The target is a Tetracyclin repressor-like C-terminal domain-containing protein from Actinomycetota.

Target sequence: MDVTGGGQGHTDTGEPRQTRARRGRPRDPGVDTAIRAATLDLLGEIGYARFVPEVPDTGTLPADMRVFLTALLRAREAASRALSAVTGEIASNPELRAAWRHGVAGALTGCLRTIVSHAVERGELPPDSDVELLAQLPLSLLQNWRQSHDERPDEAVVERIVAQFYTPR

Starting binder sequence: MSLLERLSEVLDSKLSKEEKKEAVEEILEEFSKEYGPFPKEFRDGIEELFDIGSIFADLFLASIAIYVAYILKKR

A model of the two together, with the target as the first chain:
Amino acid sequence: MDVTGGGQGHTDTGEPRQTRARRGRPRDPGVDTAIRAATLDLLGEIGYARFVPEVPDTGTLPADMRVFLTALLRAREAASRALSAVTGEIASNPELRAAWRHGVAGALTGCLRTIVSHAVERGELPPDSDVELLAQLPLSLLQNWRQSHDERPDEAVVERIVAQFYTPR
Amino acid sequence: MSLLERLSEVLDSKLSKEEKKEAVEEILEEFSKEYGPFPKEFRDGIEELFDIGSIFADLFLASIAIYVAYILKKR
């Protein structure tokens, strides 16, 4: 999954589409809108607060971030293989791909916020640290890396991120 | 209850990792009876995601829900 996008913010018009009473050709615009709304609804329910028990809490920020980002790279590979096995159409539909990426990024940022918050609570970071910015940083860097290098980031990139930004001095 | 609603209920549940995995397998089996079996790579991927971490499995299950919704649109 390597498409950048801000789809959820662009679709918050507050005007849901209704397609129930219609039968039309494949790709009916009303049906597409309903599917997109259901998808965003489902992705919004994933909410990162319920993942707190599974977030790494090994005692230090560099270790927690390393464990999480390494698992993230492995999970992206496994998901990519699984999705390729069942659907080329989702991979080729930019609107669905953008909406999916936006929801996934939100959930992952929530987990990262928890990791950073634990580091503040442990005293590894100042109490006035910008937790939200630190939480958003790894995904932003990994996404930009892919665009800038035309290659997927690997564990070496994770180590560089951790050493540079999540290893207090 | 539709397949999409059942997947949504599992994703929003407080079930353990193993309980979620079992619930998902049951849902996919029912879907397979109507639409044919899922490829081995797809099922192996779901199992691998649960082994890596529950959050990653949940994100992939949301992808399945999108796929199911898309298939239903195409009928």
């Amino acid at each position: 999954m390597d498409v950048t996008g801000g789809g959820q913010g662009h679709t918050d018009t507050g005007e849901p589409r209704q397609t129930r009473a219609r039968r039309g050709r494949p790709r009916d615009p009303g049906v597409d809108t309903a599917i997109r709304a259901a998808t965003l609804d489902l992705l919004g329910e994933i909410g990162y607060a319920r993942f707190v028990p599974e977030v790494p809490d090994t005692g230090t920020l560099p270790a927690d971030m390393r464990v999480f980002l390494t698992a993230l790279l492995r999970a992206r590979e496994a998901a990519s293989r699984a999705l390729s096995a069942v659907t080329g159409e989702i991979a080729s539909n930019p609107e669905l791909r953008a909406a999916w990426r936006h929801g996934v990024a939100g959930a992952l940022t929530g987990c990262l916020r928890t990791i950073v918050s634990h580091a503040v609570e442990r005293g590894e970071l100042p109490p006035d640290s910008d937790v939200e910015l630190l939480a958003q940083l790894p995904l932003s860097l990994l996404q930009n890396w892919r665009q800038s290098h035309d290659e997927r980031p690997d564990e070496a990139v994770v180590e560089r991120i951790v050493a540079q930004f999540y290893t207090p001095r | 209850m539709s397949l999409l609603e059942r997947l949504s209920e599992v994703l929003d549940s407080k079930l353990s990792k193993e309980e979620k995995k079992e619930a998902v397998e049951e849902i996919l089996e029912e879907f397979s009876k109507e639409y044919g079996p899922f490829p081995k790579e797809f099922r192996d991927g779901i199992e691998e995601l649960f082994d890596i971490g529950s959050i990653f499995a949940d994100l992939f299950l949301a992808s399945i829900a999108i796929y199911v919704a898309y298939i239903l649109k195409k009928r």

All structures here were predicted, and every binding outcome was computed from them rather than measured.

## Variant 1: E41A

E41A removed a negative charge from the binder's third helix. The starting design could not be placed reliably on the target, so Glu41 had no known partners.

The model expected binding to fall, and the parent sequence stayed. The variant's placement was also uncertain, leaving no contacts to explain the loss.

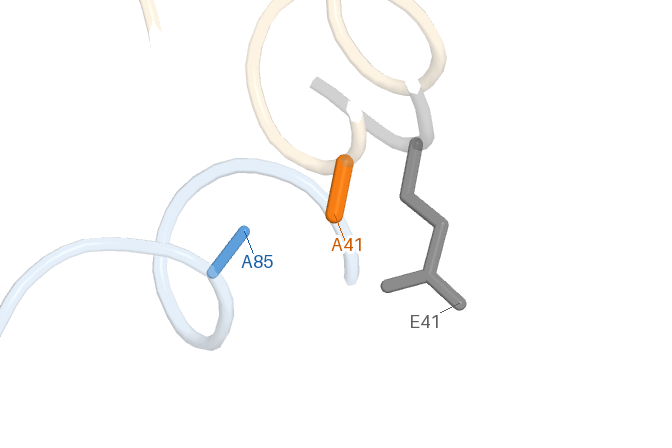
E41A near target Ala85, with the old side chain in gray, the new one in orange and target residues in blue. Dashes in these pictures mark polar contacts in a single prediction; only those that persist from model to model count as bonds in the text.

## Variant 2: L49F, I55R

L49F enlarged a hydrophobic side chain in helix 3, and I55R put a charge in the following loop. Neither old residue had established contacts.

Modeling suggested that the binder lost affinity, so both edits were dropped. The complex remained too uncertain to show why.

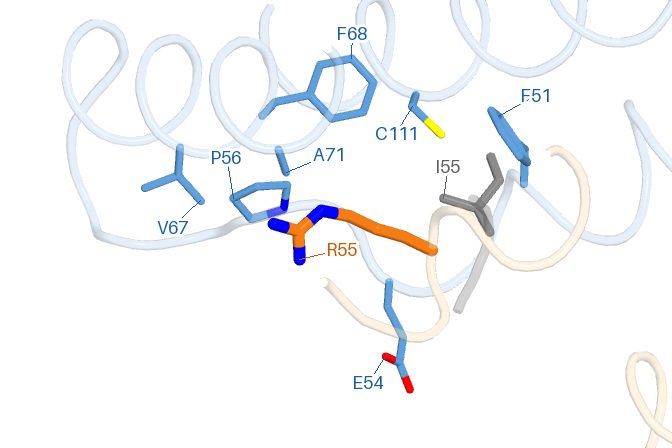
I55R with target Phe51, Glu54 and Phe68 among the residues drawn.

## Variant 3: L4Y, E41M

L4Y added an aromatic ring to helix 1, while E41M made a helix 3 site nonpolar. The partners of binder Leu4 and Glu41 were unknown.

The predicted verdict was a loss, and the parent sequence stood. Again, no dependable binding arrangement emerged to suggest a cause.

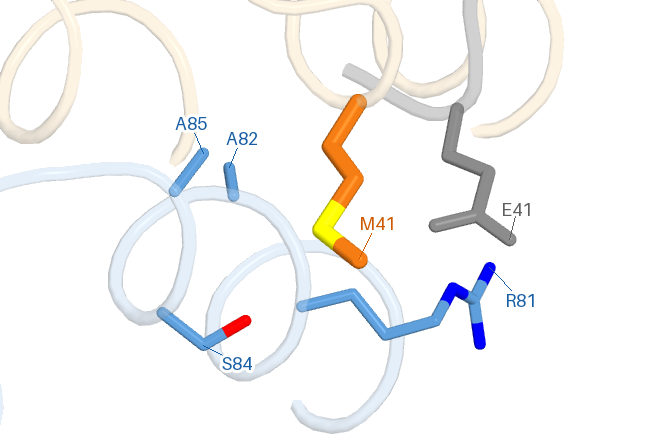
E41M beside target Arg81, Ala82, Ser84 and Ala85.

## Variant 4: L59M

L59M exchanged a branched side chain in helix 4 for a longer, more flexible one. Binder Leu59 had no assignable contacts.

One would expect this variant to bind more tightly than the parent sequence, which it replaced. The binder now had a credible placement, with Met59 among target Leu72, Ala75, Trp100, Val104 and Leu108. Methionine's flexibility may have let it fit this hydrophobic patch better.

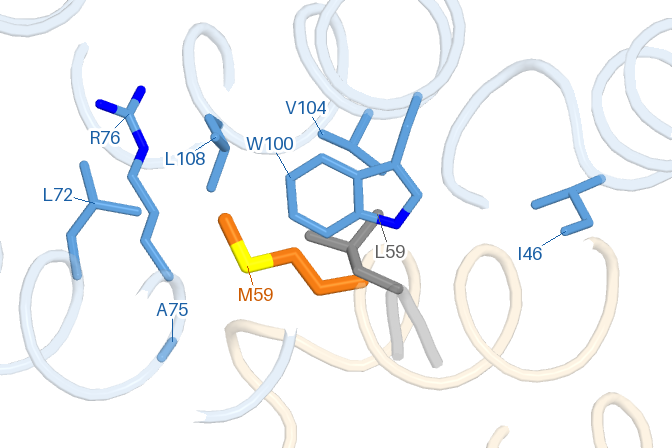
L59M among target Leu72, Ala75, Trp100, Val104 and Leu108.

## Variant 5: A69L

A69L enlarged a helix 4 residue that had rested against target Ala38.

With this edit, the parent sequence was predicted to be far outperformed, and Leu69 was carried forward. The binder shifted, and Leu69 met target Arg36, Thr39, Leu40 and Leu96. Binder Tyr35 gained a hydrogen bond to target Asp32, and binder Ile66 reached target Ile90. Met59 traded target Leu72 and Trp100 for Ala79, while binder Phe42 left target Val86. Leucine probably filled space that alanine could not, though the repositioning may also have contributed.

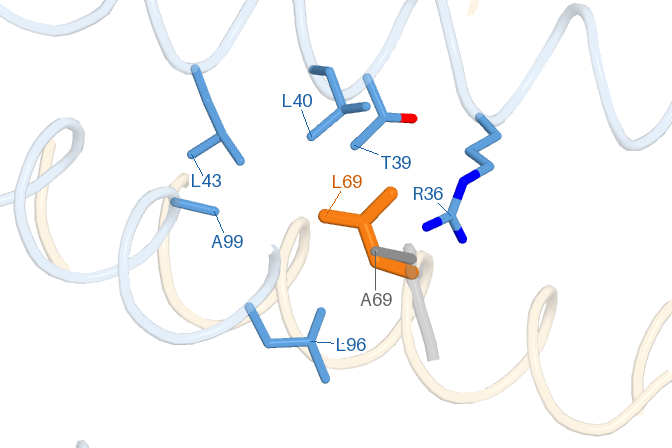
A69L near target Arg36, Thr39, Leu40 and Leu96, with the old binder laid onto the new pose.

## Variant 6: L11R, Y70H

L11R put a charge in helix 1, where Leu11 had touched target Phe51. Y70H shrank a helix 4 ring that had lain against target Val86 and Glu89.

The model expected binding to fall sharply, and neither edit was kept. The binder no longer had a reliable placement. Both edits reduced hydrophobic character at contact sites, a plausible cause, but their effects could not be separated.

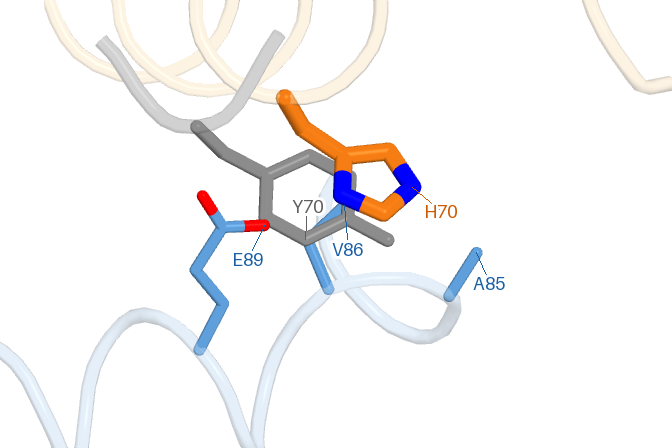
Y70H beside target Ala85, Val86 and Glu89.

## Variant 7: I55P, D58T

I55P altered a loop residue touching target Phe68. D58T neutralized a helix 4 residue next to target Ile46 and Ala107.

Modeling suggested that the binder gained affinity, and this variant became the parent sequence. Pro55 kept Phe68 and added target Pro53 and Glu54, while Thr58 kept the same neighbors. Binder Glu41 formed a salt bridge with target Arg81, although binder Lys40 approached that like charge and binder Asp12 lost its bridge to target Arg50. Proline may have stiffened the loop, and threonine probably suited nonpolar surroundings better than aspartate. Neither edit was tested alone.

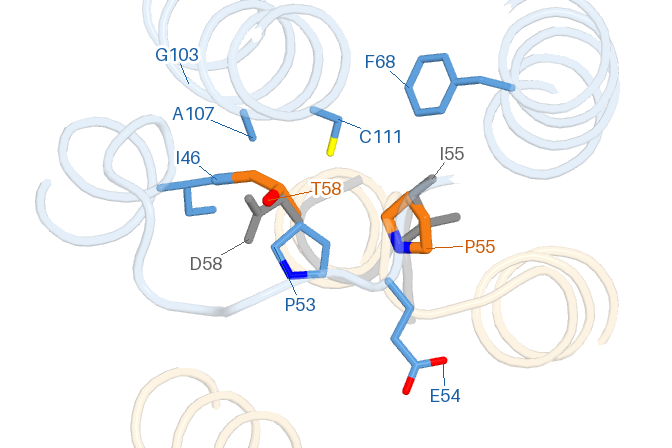
I55P and D58T with target Ile46, Pro53, Glu54, Phe68 and Ala107.

## Variant 8: E48Q

E48Q removed the charge from a helix 3 residue that had formed a salt bridge with target Arg74 and touched target Ala78.

The predicted verdict was neutral, so Glu48 stayed. Gln48 kept the Ala78 contact without the bridge, suggesting that this charge pair contributed little, perhaps because water competed for it.

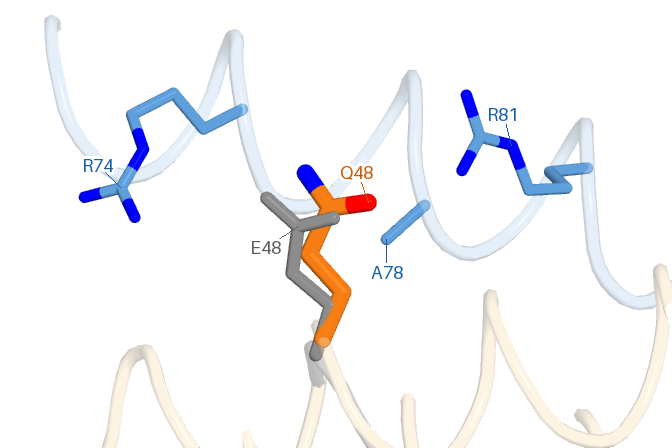
E48Q beside target Arg74, Ala78 and Arg81.

## Variant 9: S2T, A57Y

S2T changed a residue near the binder's N-terminus that had only grazed target Ala38. A57Y enlarged a helix 4 residue touching target Phe51.

One would expect tighter binding than with the parent sequence, and both edits were carried forward. Thr2 made no lasting contact, while Tyr57 stayed against Phe51. Binder Asp12 gained contact with target Arg50 and a hydrogen bond to the Phe51 backbone. A larger aromatic surface against Phe51 was a plausible benefit, though the pairing left the credit uncertain.

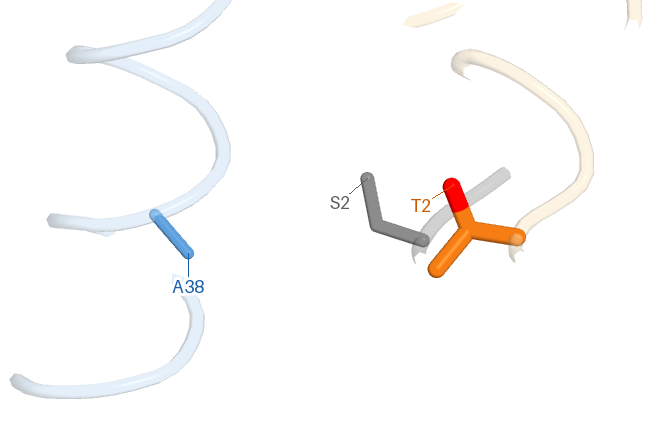
S2T near target Ala38.

## Variant 10: L61F, A65F

L61F and A65F placed two rings on helix 4. Leu61 had touched target Ile46 and Phe51, and Ala65 had touched target Leu43.

The parent sequence was predicted to remain the better binder and was retained. Phe65 reached target Leu42, Leu43 and Ile46, but Phe61 kept only Ile46. The binder shifted, its Leu4 leaving target Leu42 and its Asp12 leaving target Phe51. The added bulk may have pried helix 1 away.

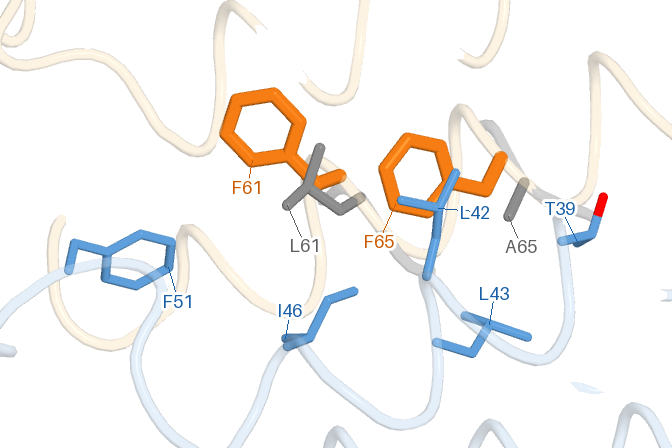
L61F and A65F with target Thr39, Leu42, Leu43, Ile46 and Phe51.

## Variant 11: D12E, I66V

D12E lengthened the helix 1 residue that had formed a salt bridge with target Arg50 and a hydrogen bond to the backbone of target Phe51. I66V shortened a helix 4 residue nestled among target Leu83, Ile90, Leu96 and Trp100.

The model expected binding to hold, and the parent sequence stayed. Glu12 kept the bridge but lost the hydrogen bond, and Val66 kept the same partners. Both edits preserved side-chain chemistry, which probably explained the tolerance.

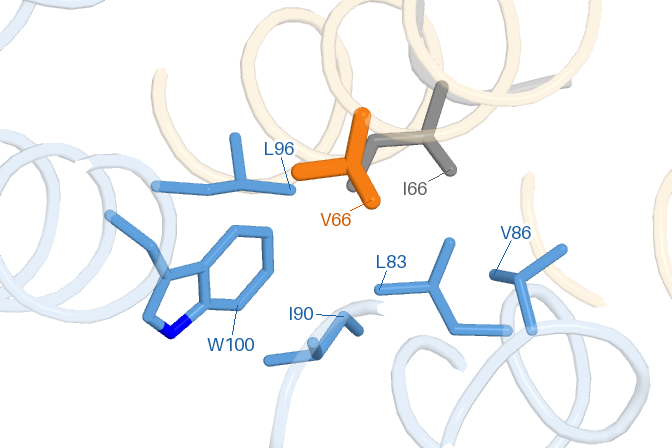
I66V among target Leu83, Val86, Ile90, Leu96 and Trp100.

## Variant 12: D12E, A65S

D12E again altered the binder's link to target Arg50 and Phe51, now with A65S, which added a hydroxyl beside target Leu43.

Modeling suggested that the binder retained its affinity, and neither edit was adopted. Glu12 touched both partners without the salt bridge or hydrogen bond, while Ser65 only brushed target Thr39. Those polar bonds and the Leu43 contact therefore appeared dispensable.

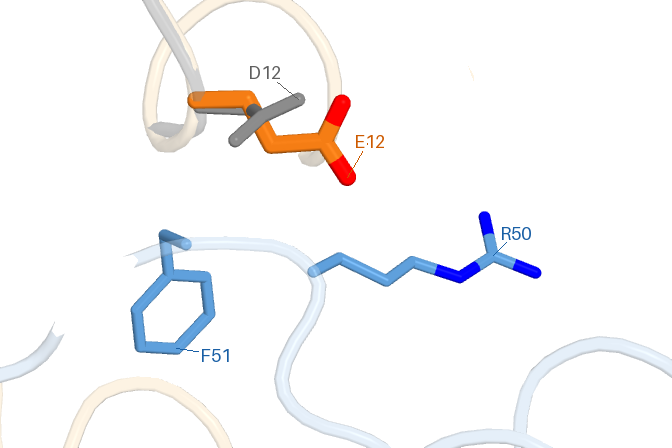
D12E beside target Arg50 and Phe51, with the old binder laid onto the new pose.

## Variant 13: I66V, K73Q

I66V again trimmed the residue facing target Leu83, Ile90, Leu96 and Trp100. K73Q neutralized a helix 4 lysine that had formed a salt bridge with target Glu89.

The predicted verdict was neutral, leaving the parent sequence in place. Val66 lost Leu96 but kept its other partners, and Gln73 scarcely reached Glu89. This salt bridge, too, seemed to matter little.

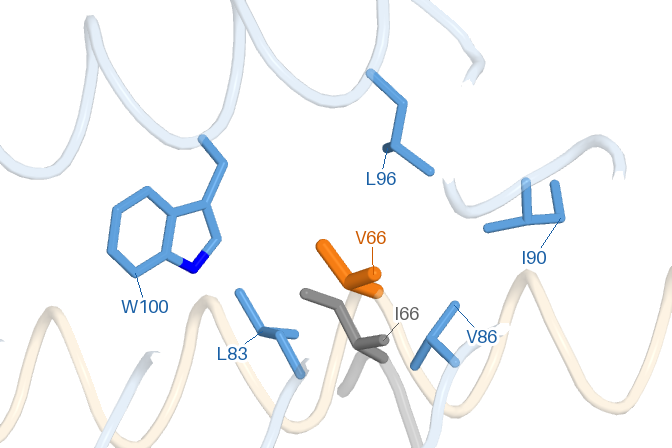
I66V with target Leu83, Val86, Ile90, Leu96 and Trp100.

## Variant 14: L11D, F42M

L11D introduced a charge where Leu11 now only skimmed target Phe51. F42M removed a helix 3 ring resting on target Ala82.

One would expect far weaker binding than with the parent sequence, and the variant was discarded. Both new residues kept the old contacts, but neighboring binder Asp12 pulled away from target Phe51 and lost its packing against target Arg50. As with L11R, a charge at position 11 may have unsettled helix 1, though neither edit was tested alone.

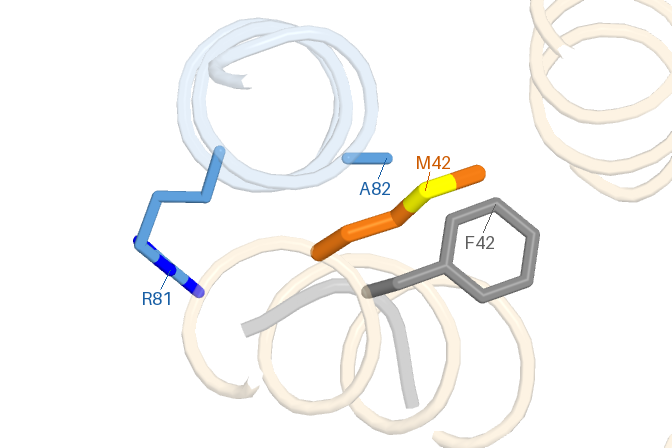
F42M beside target Arg81 and Ala82.

## Variant 15: D44N, F56Y

D44N neutralized a helix 3 residue with only marginal contact to target Arg81. F56Y added a hydroxyl to a loop ring surrounded by target Phe68, Ala71, Leu72, Ala75 and Leu108.

The parent sequence was predicted to be matched as a binder, and it was kept. Asn44 had no persistent partner. Tyr56 retained the ring's contacts and hydrogen-bonded to the backbones of target Phe68 and Leu72. Those bonds may merely have repaid the cost of burying a hydroxyl.

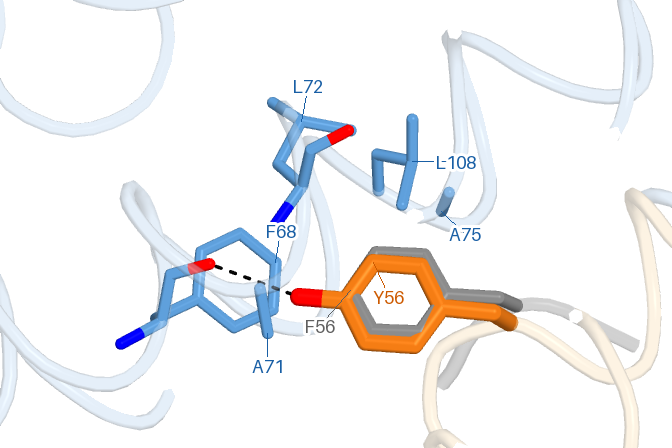
F56Y among target Phe68, Ala71, Leu72, Ala75 and Leu108.

## What the predictions favored

The best design was variant 9, carrying S2T, I55P, A57Y, D58T, L59M and A69L. It had a confidently modeled interface and was predicted to bind far better than the start.

Final binder sequence: MTLLERLSEVLDSKLSKEEKKEAVEEILEEFSKEYGPFPKEFRDGIEELFDIGSPFYTMFLASIAIYVLYILKKR

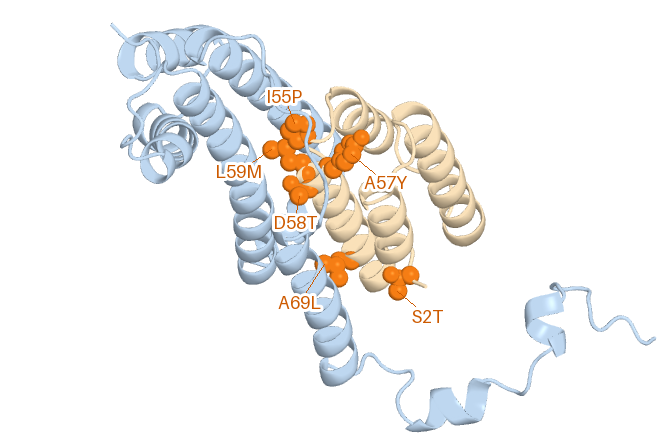
The whole final complex, with the target in pale blue, the binder in pale orange and side chains that differ from the start as orange spheres.

The predictions favored a largely hydrophobic face on binder helix 4 and the loop before it. The best-supported choices, each tested alone, were flexible Met59, finally against target Ala75, Arg76 and Val104, and Leu69, against target Arg36 and Thr39. Position 56 suited an aromatic ring near target Phe68 and Leu72, and position 66 a branched hydrophobic residue near target Ile90 and Trp100. Pro55, aromatic Tyr57 and uncharged Thr58 were also favored, though only in paired edits.

Salt bridges from binder positions 12, 48 and 73 appeared optional, and extra hydrogen bonds at 56 brought no evident gain. The predictions argued against bulky rings at both 61 and 65, and against charge at 11 combined with replacing binder Phe42 or Tyr70. They favored filling the target's nonpolar patches without crowding them.